A binder for the DUF4440 domain-containing protein of Sorangium cellulosum faces a chemically mixed site. Aromatic and aliphatic side chains, which favor burial, lie among polar and charged groups that need either water or a bonding partner.

Target sequence: MAPRTSMTDEHPAFGQAIRDVMERRARALVTRDLAELALLLADDFSYVNSQGTLWGKAEYLTAVDGGALRWSAQTAEEVGVRGYGDLAVVTCVVRDEGTWHGEPFSARFRSTQVYARREGVWRYIAGQSTGLDQG

Starting design, an 86-residue minibinder: EFITMREFTKRILRRIYRKKGIEVSDEELDLFARALLRHYRENPEAPVSFDESDPVYELFMKLSDDDLEILNELLIFVGFFGSNDD

Here is the predicted structure of the unmutated complex.
């Protein structure tokens, strides 16, 4: 994860746990470790993609595993984590870089992500991202 | 540098038709890219398909099954990384 300006965690105990899940997720994308990625997603995970389509866990994993898609990096900036017991809400700016069928891409999104702690384990349960204007 | 998914889609379409030896104007590529994105928004689970009444039909009919497979994959990719550029 790219460094940002010095920040104080708003909720120190769970904040680090959430950042750890986010970092593991980004690493799994770059290394194409689908087993790790699936572990980090809740069984009832849902994702609203950038076109407004609702993906469940299986569809999200299929999209990540989509033939020619290769991440070279995923970083998060402007990360805010707010805790509500066994739920955490993250807002951030995500930058994705990679290739698709050898064609390079870079993209930025404003993202809201929800994490839940179940049986002591934090997992990604819901996400939605909106593309940012690159000018 | 960032580009829109419409422009990215146009690049992929241009590459496909160039490999087939078919000249396609920028306006035709833009029309087809918009039609693909609209298809995904309206029918996200359906394979890419157009009928005779669609302005892109003639270009669509020049594509092989392998080309269509690439386009169906592209729409999933656009689902991750698309922005509203209409």
């Amino acid at each position: 994860m790219a460094p940002r300006t010095s920040m104080t965690d708003e909720h120190p105990a769970f904040g680090q746990a959430i950042r750890d899940v986010m970092e593991r997720r980004a690493r799994a994308l770059v290394t194409r470790d689908l087993a790790e990625l699936a572990l980090l997603l809740a069984d009832d995970f849902s994702y609203v993609n950038s076109q407004g389509t609702l993906w469940g866990k299986a569809e999200y994993l299929t999209a990540v595993d989509g033939g020619a898609l290769r991440w070279s990096a995923q970083t998060a900036e402007e990360v805010g984590v707010r805790g509500y017991g066994d739920l955490a809400v993250v807002t951030c700016v995500v930058r994705d870089e990679g290739t698709w069928h050898g064609e390079p891409f870079s993209a930025r999104f404003r993202s809201t992500q929800v994490y839940a702690r179940r049986e002591g384990v934090w997992r990604y349960i819901a996400g939605q991202s909106t593309g940012l204007d690159q000018g | 540098e960032f580009i829109t998914m419409r422009e990215f889609t146009k690049r992929i379409l241009r590459r496909i038709y160039r490999k087939k030896g078919i000249e396609v104007s920028d306006e035709e590529l833009d029309l087809f890219a918009r039609a693909l994105l609209r298809h995904y928004r309206e029918n996200p689970e359906a394979p890419v398909s157009f009928d005779e009444s669609d302005p892109v039909y003639e270009l669509f009919m020049k594509l092989s099954d392998d080309d269509l497979e690439i386009l169906n994959e592209l729409l999933i990719f656009v689902g991750f990384f698309g922005s509203n550029d209409d």

The binder's fourth helix lays Ile70, Leu74, Ile76, Phe77, Phe80 and Phe81 against a largely hydrophobic target surface that includes Trp55, Leu69, Trp71, Trp100 and Phe105. Its first helix meets target Trp100, His101 and Glu103, and its backbone at Val78, Gly79 and Gly82 hydrogen-bonds to target Ser50.

All structures and outcomes here come from computer prediction, and none from an assay. Each candidate makes swaps in the best binder so far, called the template, and is compared with it.

## Candidate 1

With Leu74→Tyr and Phe77→Ile, the candidate is less likely to bind, by the model. Tyr74 still lies against target Trp100, while Ile77 keeps target Leu69 and Trp100 but no longer reaches Phe105. Binder Phe8 also leaves Trp100, and binder Tyr40 loses target Asn49 and Gln51. Thinner packing around the target's rings is a plausible cause.

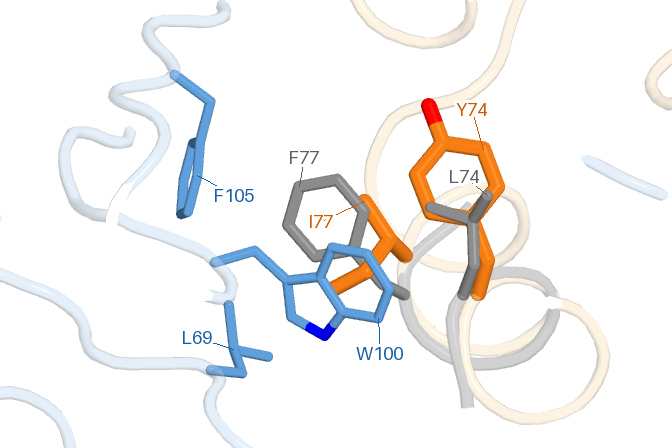
Phe77→Ile and Leu74→Tyr beside target Leu69, Trp100 and Phe105, with old side chains gray, new ones orange and target residues blue. In every panel, a dashed line is a polar contact in that particular model; the description keeps to bonds found in a majority of the models.

## Candidate 2

Phe2→Tyr and Val78→Phe leave the predicted chance of binding about the same, and the template stays. Residue 2 trades target Arg95, Ser106, Ala107 and Arg108 for Asp133. Phe78 loses target Gln51 but keeps its backbone hydrogen bond to Ser50. The lost side-chain contacts appear dispensable, although a new one between binder Arg11 and target Glu103 may compensate.

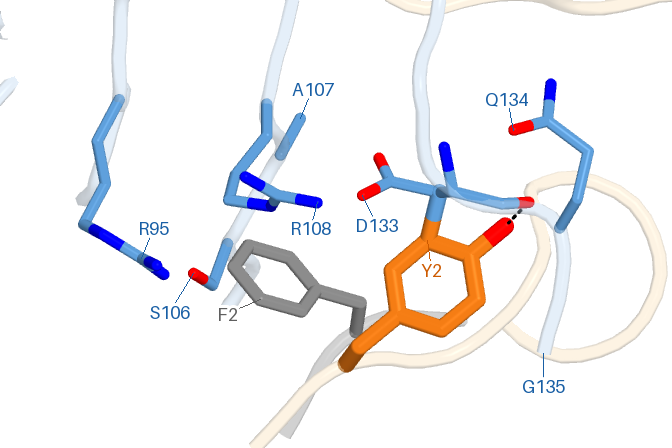
Phe2→Tyr with target Arg95, Ser106, Ala107, Arg108 and Asp133.

## Candidate 3

Phe77→Val and Phe81→Pro make binding far less likely, by the model, which finds no reliable placement for the binder. In the template, these two rings together cover target Leu69, Trp71, Asp96, Trp100, Phe105, Ala107 and Phe109. Both replacements offer much less surface, and proline may also distort the helix end.

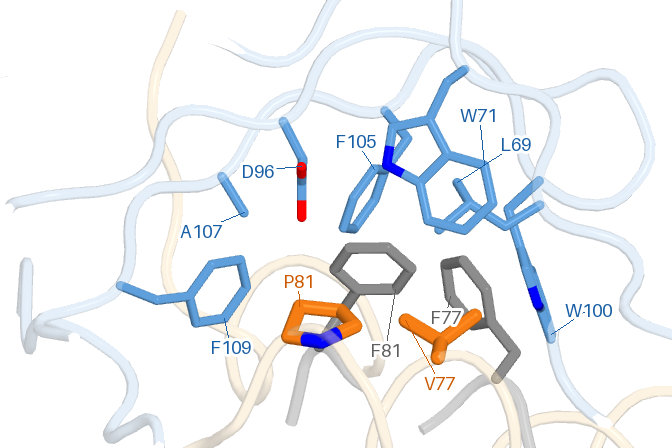
Phe81→Pro and Phe77→Val with target Leu69, Trp71, Trp100, Phe105 and Phe109.

## Candidate 4

The candidate carrying Phe77→Ala and Gly82→Asn is much less likely to bind, by the model, and its docking is uncertain. A methyl group can hardly span target Leu69, Trp100 and Phe105 as the ring does. Asparagine could also restrict the loop where Gly82 bonds to target Ser50.

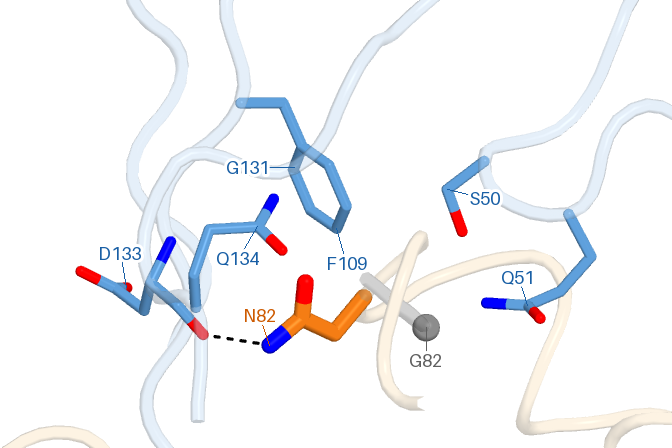
Gly82→Asn near target Ser50, Gln51 and Phe109.

## Candidate 5

Ile70→Met and Ile76→Phe give a design that the model finds more likely to bind. Met70 keeps target Trp100 and adds His101, while Phe76 keeps target Trp55 and Ala63 and adds Thr62. The longer side chains may cover more of the site, outweighing binder Tyr40's loss of target Asn49 and Gln51, though their shares cannot be separated. Both swaps enter the template.

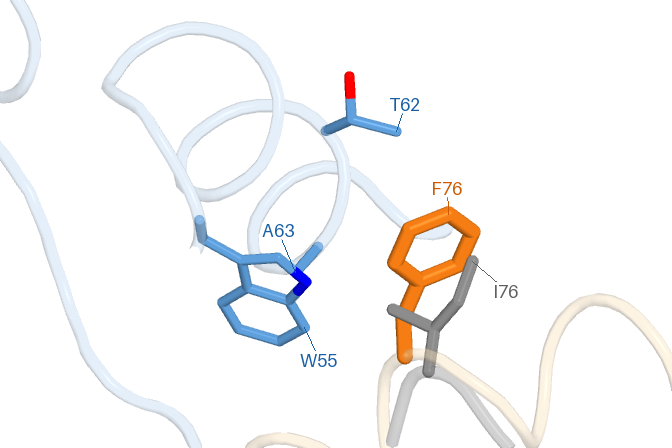
Ile76→Phe against target Trp55, Thr62 and Ala63.

## Candidate 6

After Arg11→Gly and Arg15→His, predicted binding is far less likely, and no dependable complex emerges. In the current template both arginines form salt bridges with target Glu103, and Arg15 also hydrogen-bonds to the backbone of target His101. Glycine has no side chain, and histidine is shorter and mostly neutral, so this polar anchor probably disappears. Glycine may also loosen the helix.

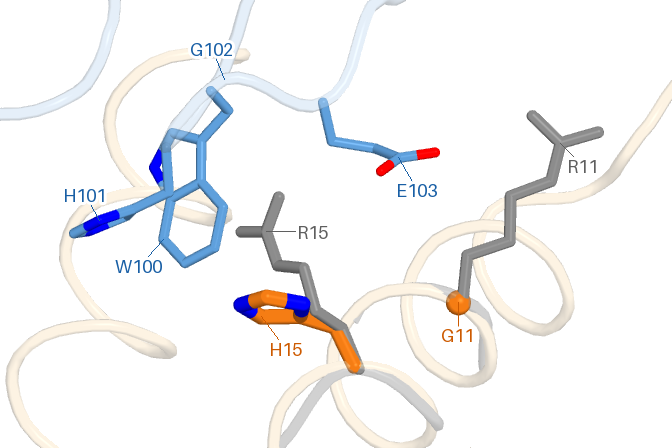
Arg15→His and Arg11→Gly, laid onto the earlier design's pose, near target His101 and Glu103.

## Candidate 7

Met70→Leu with Phe80→Trp lowers the modelled likelihood of binding. Leu70 retains target Trp100 and His101. Trp80 still meets target Trp55, Tyr60, Ala63, Val64 and Trp71 but gives up Leu69. The larger indole gains no new partner and may fit this pocket awkwardly.

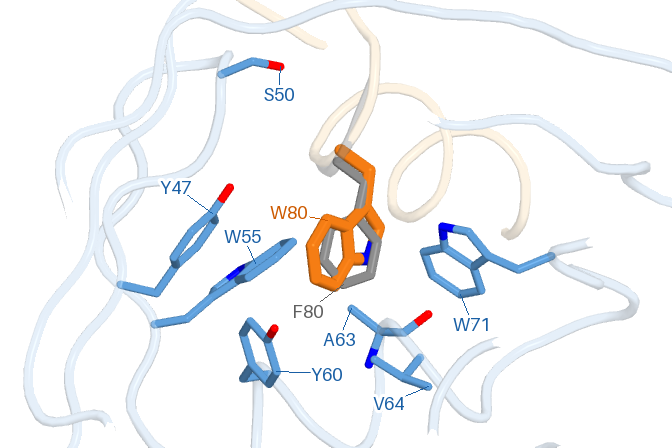
Phe80→Trp among target Trp55, Tyr60, Ala63, Val64 and Trp71.

## Candidate 8

The model rates Phe81→Leu with Ser83→Asn less likely to bind. Of target Leu69, Trp71, Asp96, Phe105 and Phe109, Leu81 reaches only Phe105, and residue 83 stays on target Gln134. A backbone bond to target Ser50 appears at Leu81 as the one at Gly82 vanishes. New contacts from binder Ile3 and Met5 apparently cannot replace the ring's broad coverage.

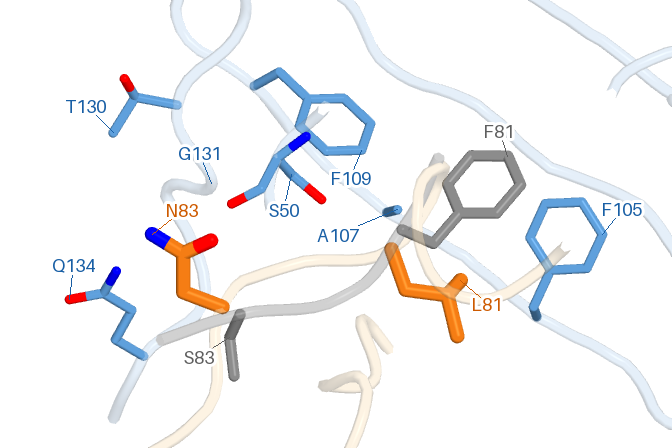
Phe81→Leu and Ser83→Asn with target Ser50, Phe105, Phe109 and Gln134.

## Candidate 9

With Pro44→Ile and Leu74→Met, binding becomes far less likely in the prediction. Ile44 rests on target Thr53, which the proline only grazes, and Met74 remains on target Trp100. Binder Phe80 loses target Leu69, but other contacts are gained, so the interface does not explain so large a drop. Removing proline may unsettle the binder's loop.

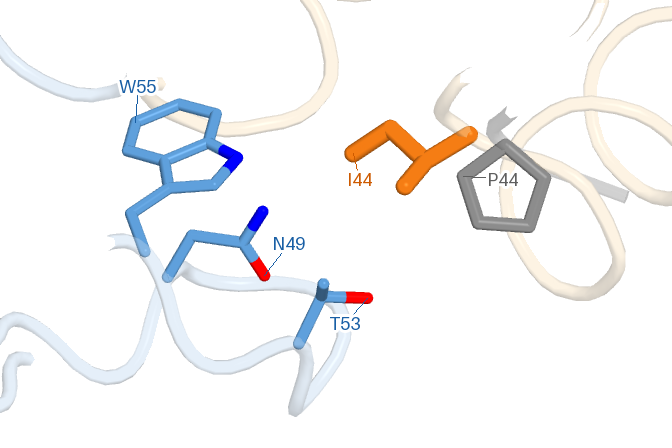
Pro44→Ile near target Asn49, Thr53 and Trp55.

## Candidate 10

Thr9→Val and Arg41→Lys make the design more likely to bind, by the model, and both are carried forward. Residue 9 has no consistent target partner before or after, and residue 41 only brushes target Gln51 in either form. The contacts offer no explanation, leaving an effect on the binder's own fold as one possibility.

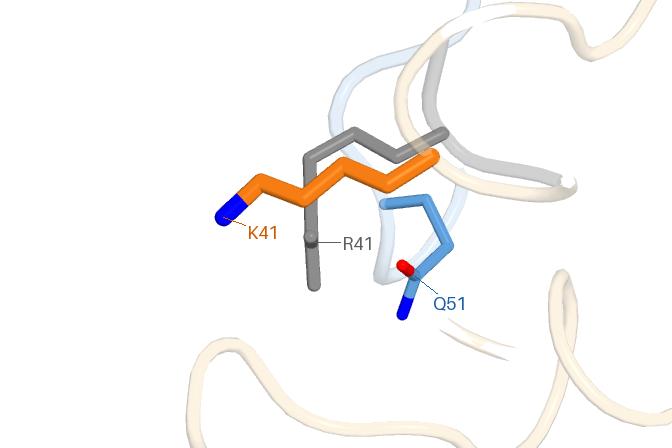
Arg41→Lys beside target Gln51.

## Candidate 11

A design with Arg15→Ala and Leu74→Ile is far less likely to bind, by the model, which cannot position it with confidence. Alanine can supply neither the salt bridge to target Glu103 nor the hydrogen bond to the His101 backbone. Isoleucine branches close to the main chain and may also sit differently against target Trp100.

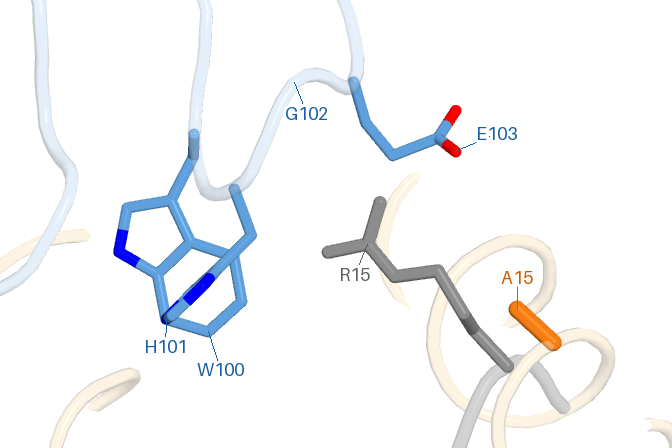
Arg15→Ala near target Trp100, His101 and Glu103.

## Candidate 12

Pro44→Gly and Glu73→Ser reduce the computed likelihood of binding. Glu73 hydrogen-bonds to target His101, whereas the shorter serine only skims His101 and Trp100. Gly44 loses a marginal contact with target Thr53. Either the missing bond or a more flexible binder loop could be responsible.

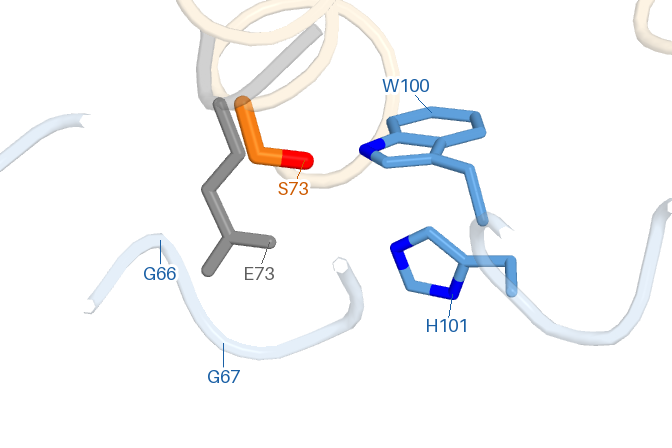
Glu73→Ser near target Trp100 and His101.

## Candidate 13

For Glu1→Leu with Phe80→Ile, the model finds binding much less likely. Residue 1 remains on the fringe of target Ser106. Ile80 keeps target Trp55, Ala63 and Trp71 but loses Tyr60, Val64 and Leu69. Its shape seems poorly suited to the pocket, and added contacts from binder Tyr40 and Glu73 do not rescue the candidate.

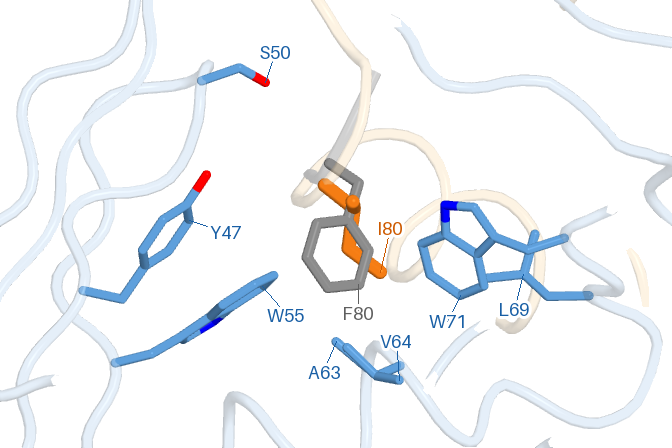
Phe80→Ile among target Trp55, Ala63, Val64, Leu69 and Trp71.

## Candidate 14

Phe77→Met and Phe80→Tyr leave the candidate far less likely to bind, by the model. Met77 retains target Leu69, Trp100 and Phe105. Tyr80 keeps target Trp55 and Trp71 and gains Tyr47, but leaves Tyr60, Ala63, Val64 and Leu69. Its backbone bonds to target Ser50, while binder Val78, Gly79 and Gly82 all lose their bonds to that residue. Accommodating a hydroxyl in a hydrophobic pocket may displace the helix end.

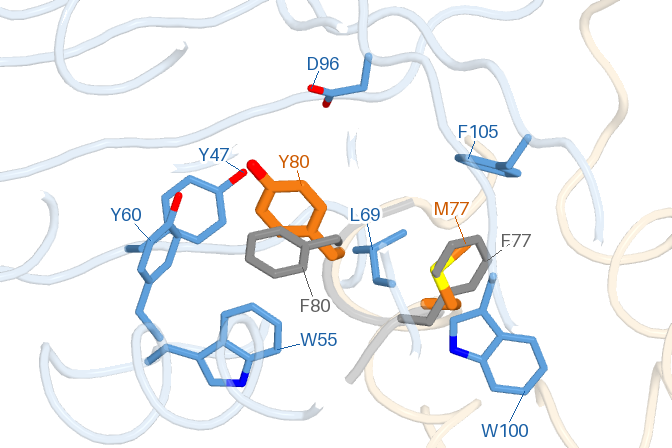
Phe80→Tyr and Phe77→Met with target Tyr47, Trp55, Tyr60, Leu69, Trp100 and Phe105.

## Candidate 15

Pairing Leu74→Phe with Phe80→Ile sharply lowers the predicted chance of binding. Phe74 makes only glancing contact with target Trp100, where leucine sits firmly, and Ile80 loses target Tyr60 and Val64. A second large decline with Ile80, alongside a different swap, strengthens the suspicion that it fits badly.

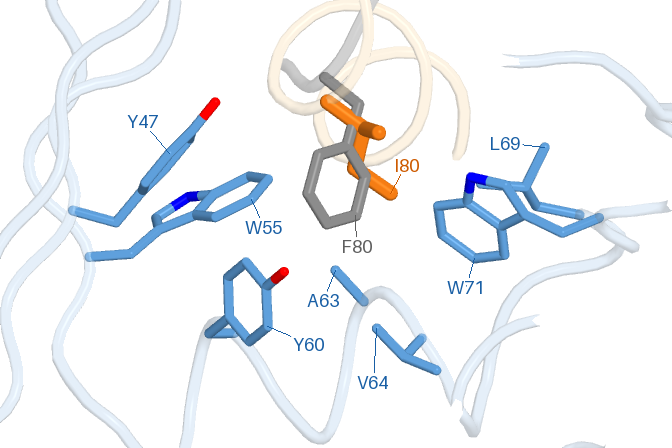
Phe80→Ile among target Trp55, Tyr60, Ala63, Val64 and Trp71.

## Candidate 16

Met70→Lys with Leu74→Phe is less likely to bind, by the model. Lys70 still lies on target Trp100 and His101, and Phe74 on Trp100, so the contacts do not reveal the cause. Lysine's charge or the ring's bulk may be unwelcome here. The decline is milder than when Phe74 accompanies Ile80.

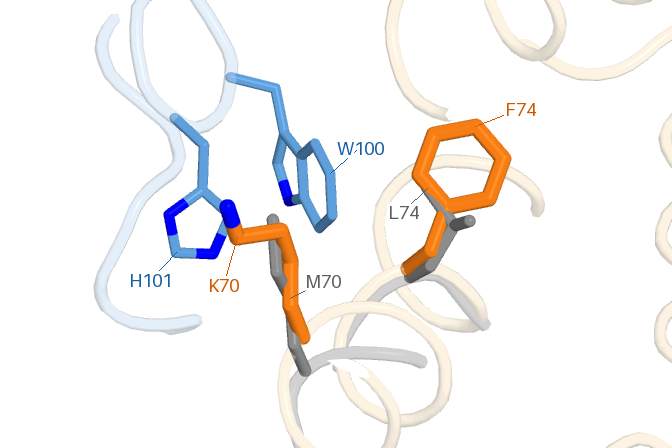
Met70→Lys and Leu74→Phe against target Trp100 and His101.

## Candidate 17

With Leu75→Arg and Phe80→Leu, the model judges binding more likely, and the candidate becomes the template. Residue 75 has no lasting target contact in either form. Leu80 keeps target Trp55, Tyr60 and Ala63 while giving up Val64, Leu69 and Trp71, and binder Lys41 settles against target Gln51. Unlike isoleucine, leucine preserves the Tyr60 contact and suits a helix well, so fit may matter more than coverage. Arg75 could instead be helping through the binder's fold or charge.

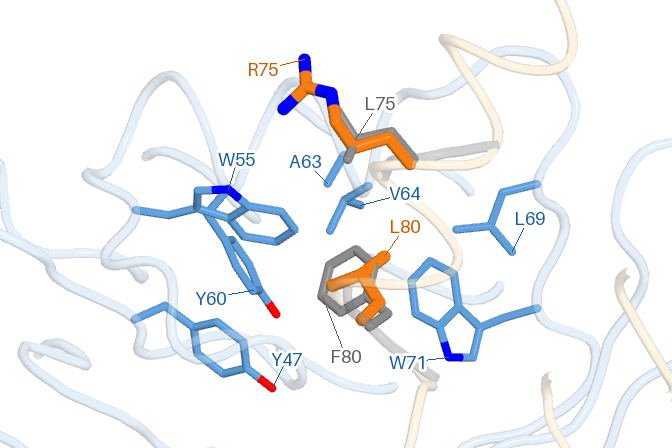
Phe80→Leu among target Trp55, Tyr60, Ala63, Val64, Leu69 and Trp71.

## Candidate 18

Arg15→Gln and Leu80→Met make predicted binding less likely. Met80 meets the same target residues as leucine, namely Trp55, Tyr60 and Ala63. Neutral Gln15 only grazes target His101 and Glu103, forfeiting both the hydrogen bond and the salt bridge. That loss is the more evident explanation, though methionine may contribute.

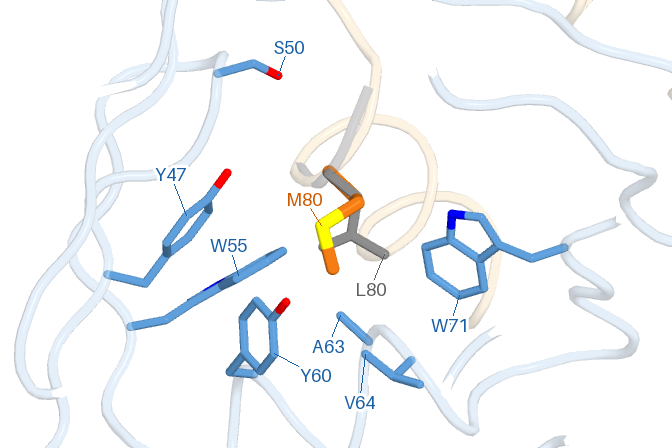
Leu80→Met among target Trp55, Tyr60 and Ala63.

## Candidate 19

The candidate with Phe76→Ser and Asp85→Gln is about as likely to bind as the template, by the model, and is not adopted. Ser76 keeps only target Ala63, losing Trp55 and Thr62, and Gln85 drops faint contacts with target Asp133 and Gln134. Binder Leu80 gains target Val64, while Gly82 loses its bond to Ser50. The ring at position 76 thus appears dispensable in this setting.

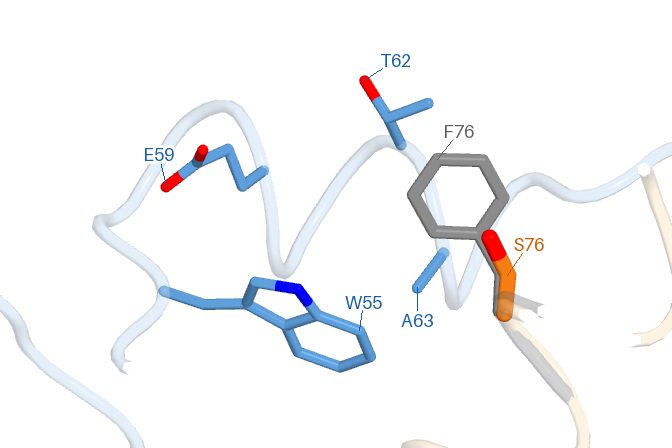
Phe76→Ser near target Trp55, Thr62 and Ala63.

## The resulting design

The best design is candidate 17, which carries Thr9→Val, Arg41→Lys, Ile70→Met, Leu75→Arg, Ile76→Phe and Phe80→Leu. By the model, it is far more likely to bind than the starting design, and its interface is predicted with confidence.

Final sequence: EFITMREFVKRILRRIYRKKGIEVSDEELDLFARALLRHYKENPEAPVSFDESDPVYELFMKLSDDDLEMLNELRFFVGLFGSNDD

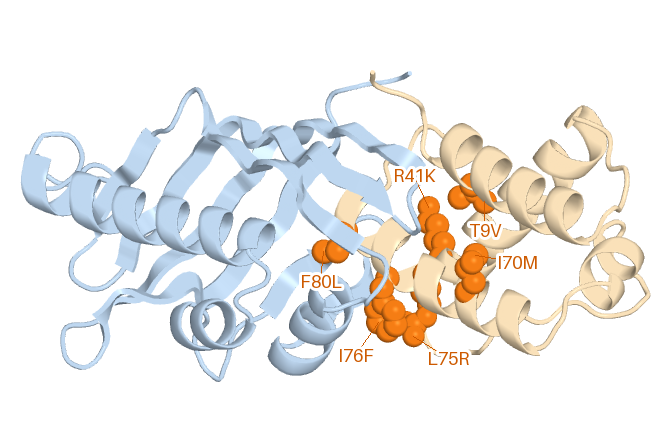
The whole final complex, with the target pale blue, the binder pale orange and side chains that differ from the start as orange spheres.

Because the swaps come in pairs, the preferences at individual positions are inferences. The predictions favor a hydrophobic fourth helix, with Phe77 spanning target Leu69, Trp100 and Phe105, and Phe81 reaching target Trp71, Phe105 and Phe109. They favor Leu74 and an uncharged residue such as Met70 against target Trp100, which binder Phe8 and Ile12 also cover. At position 80, leucine or phenylalanine suits the pocket at target Trp55, Tyr60 and Ala63, while positions 2 and 76 and the side chain of 78 appear more tolerant.

Around this core, the predictions favor long polar side chains: Arg15, supported by Arg11, for target Glu103, and both Arg15 and Glu73 for target His101. The binder's backbone at Val78 and Gly79 should stay within bonding reach of target Ser50. The changes to avoid, by the model, are shortening or neutralizing Arg15, removing the rings at 77 or 81, replacing Leu74 or Pro44, and putting isoleucine, tyrosine or tryptophan at position 80.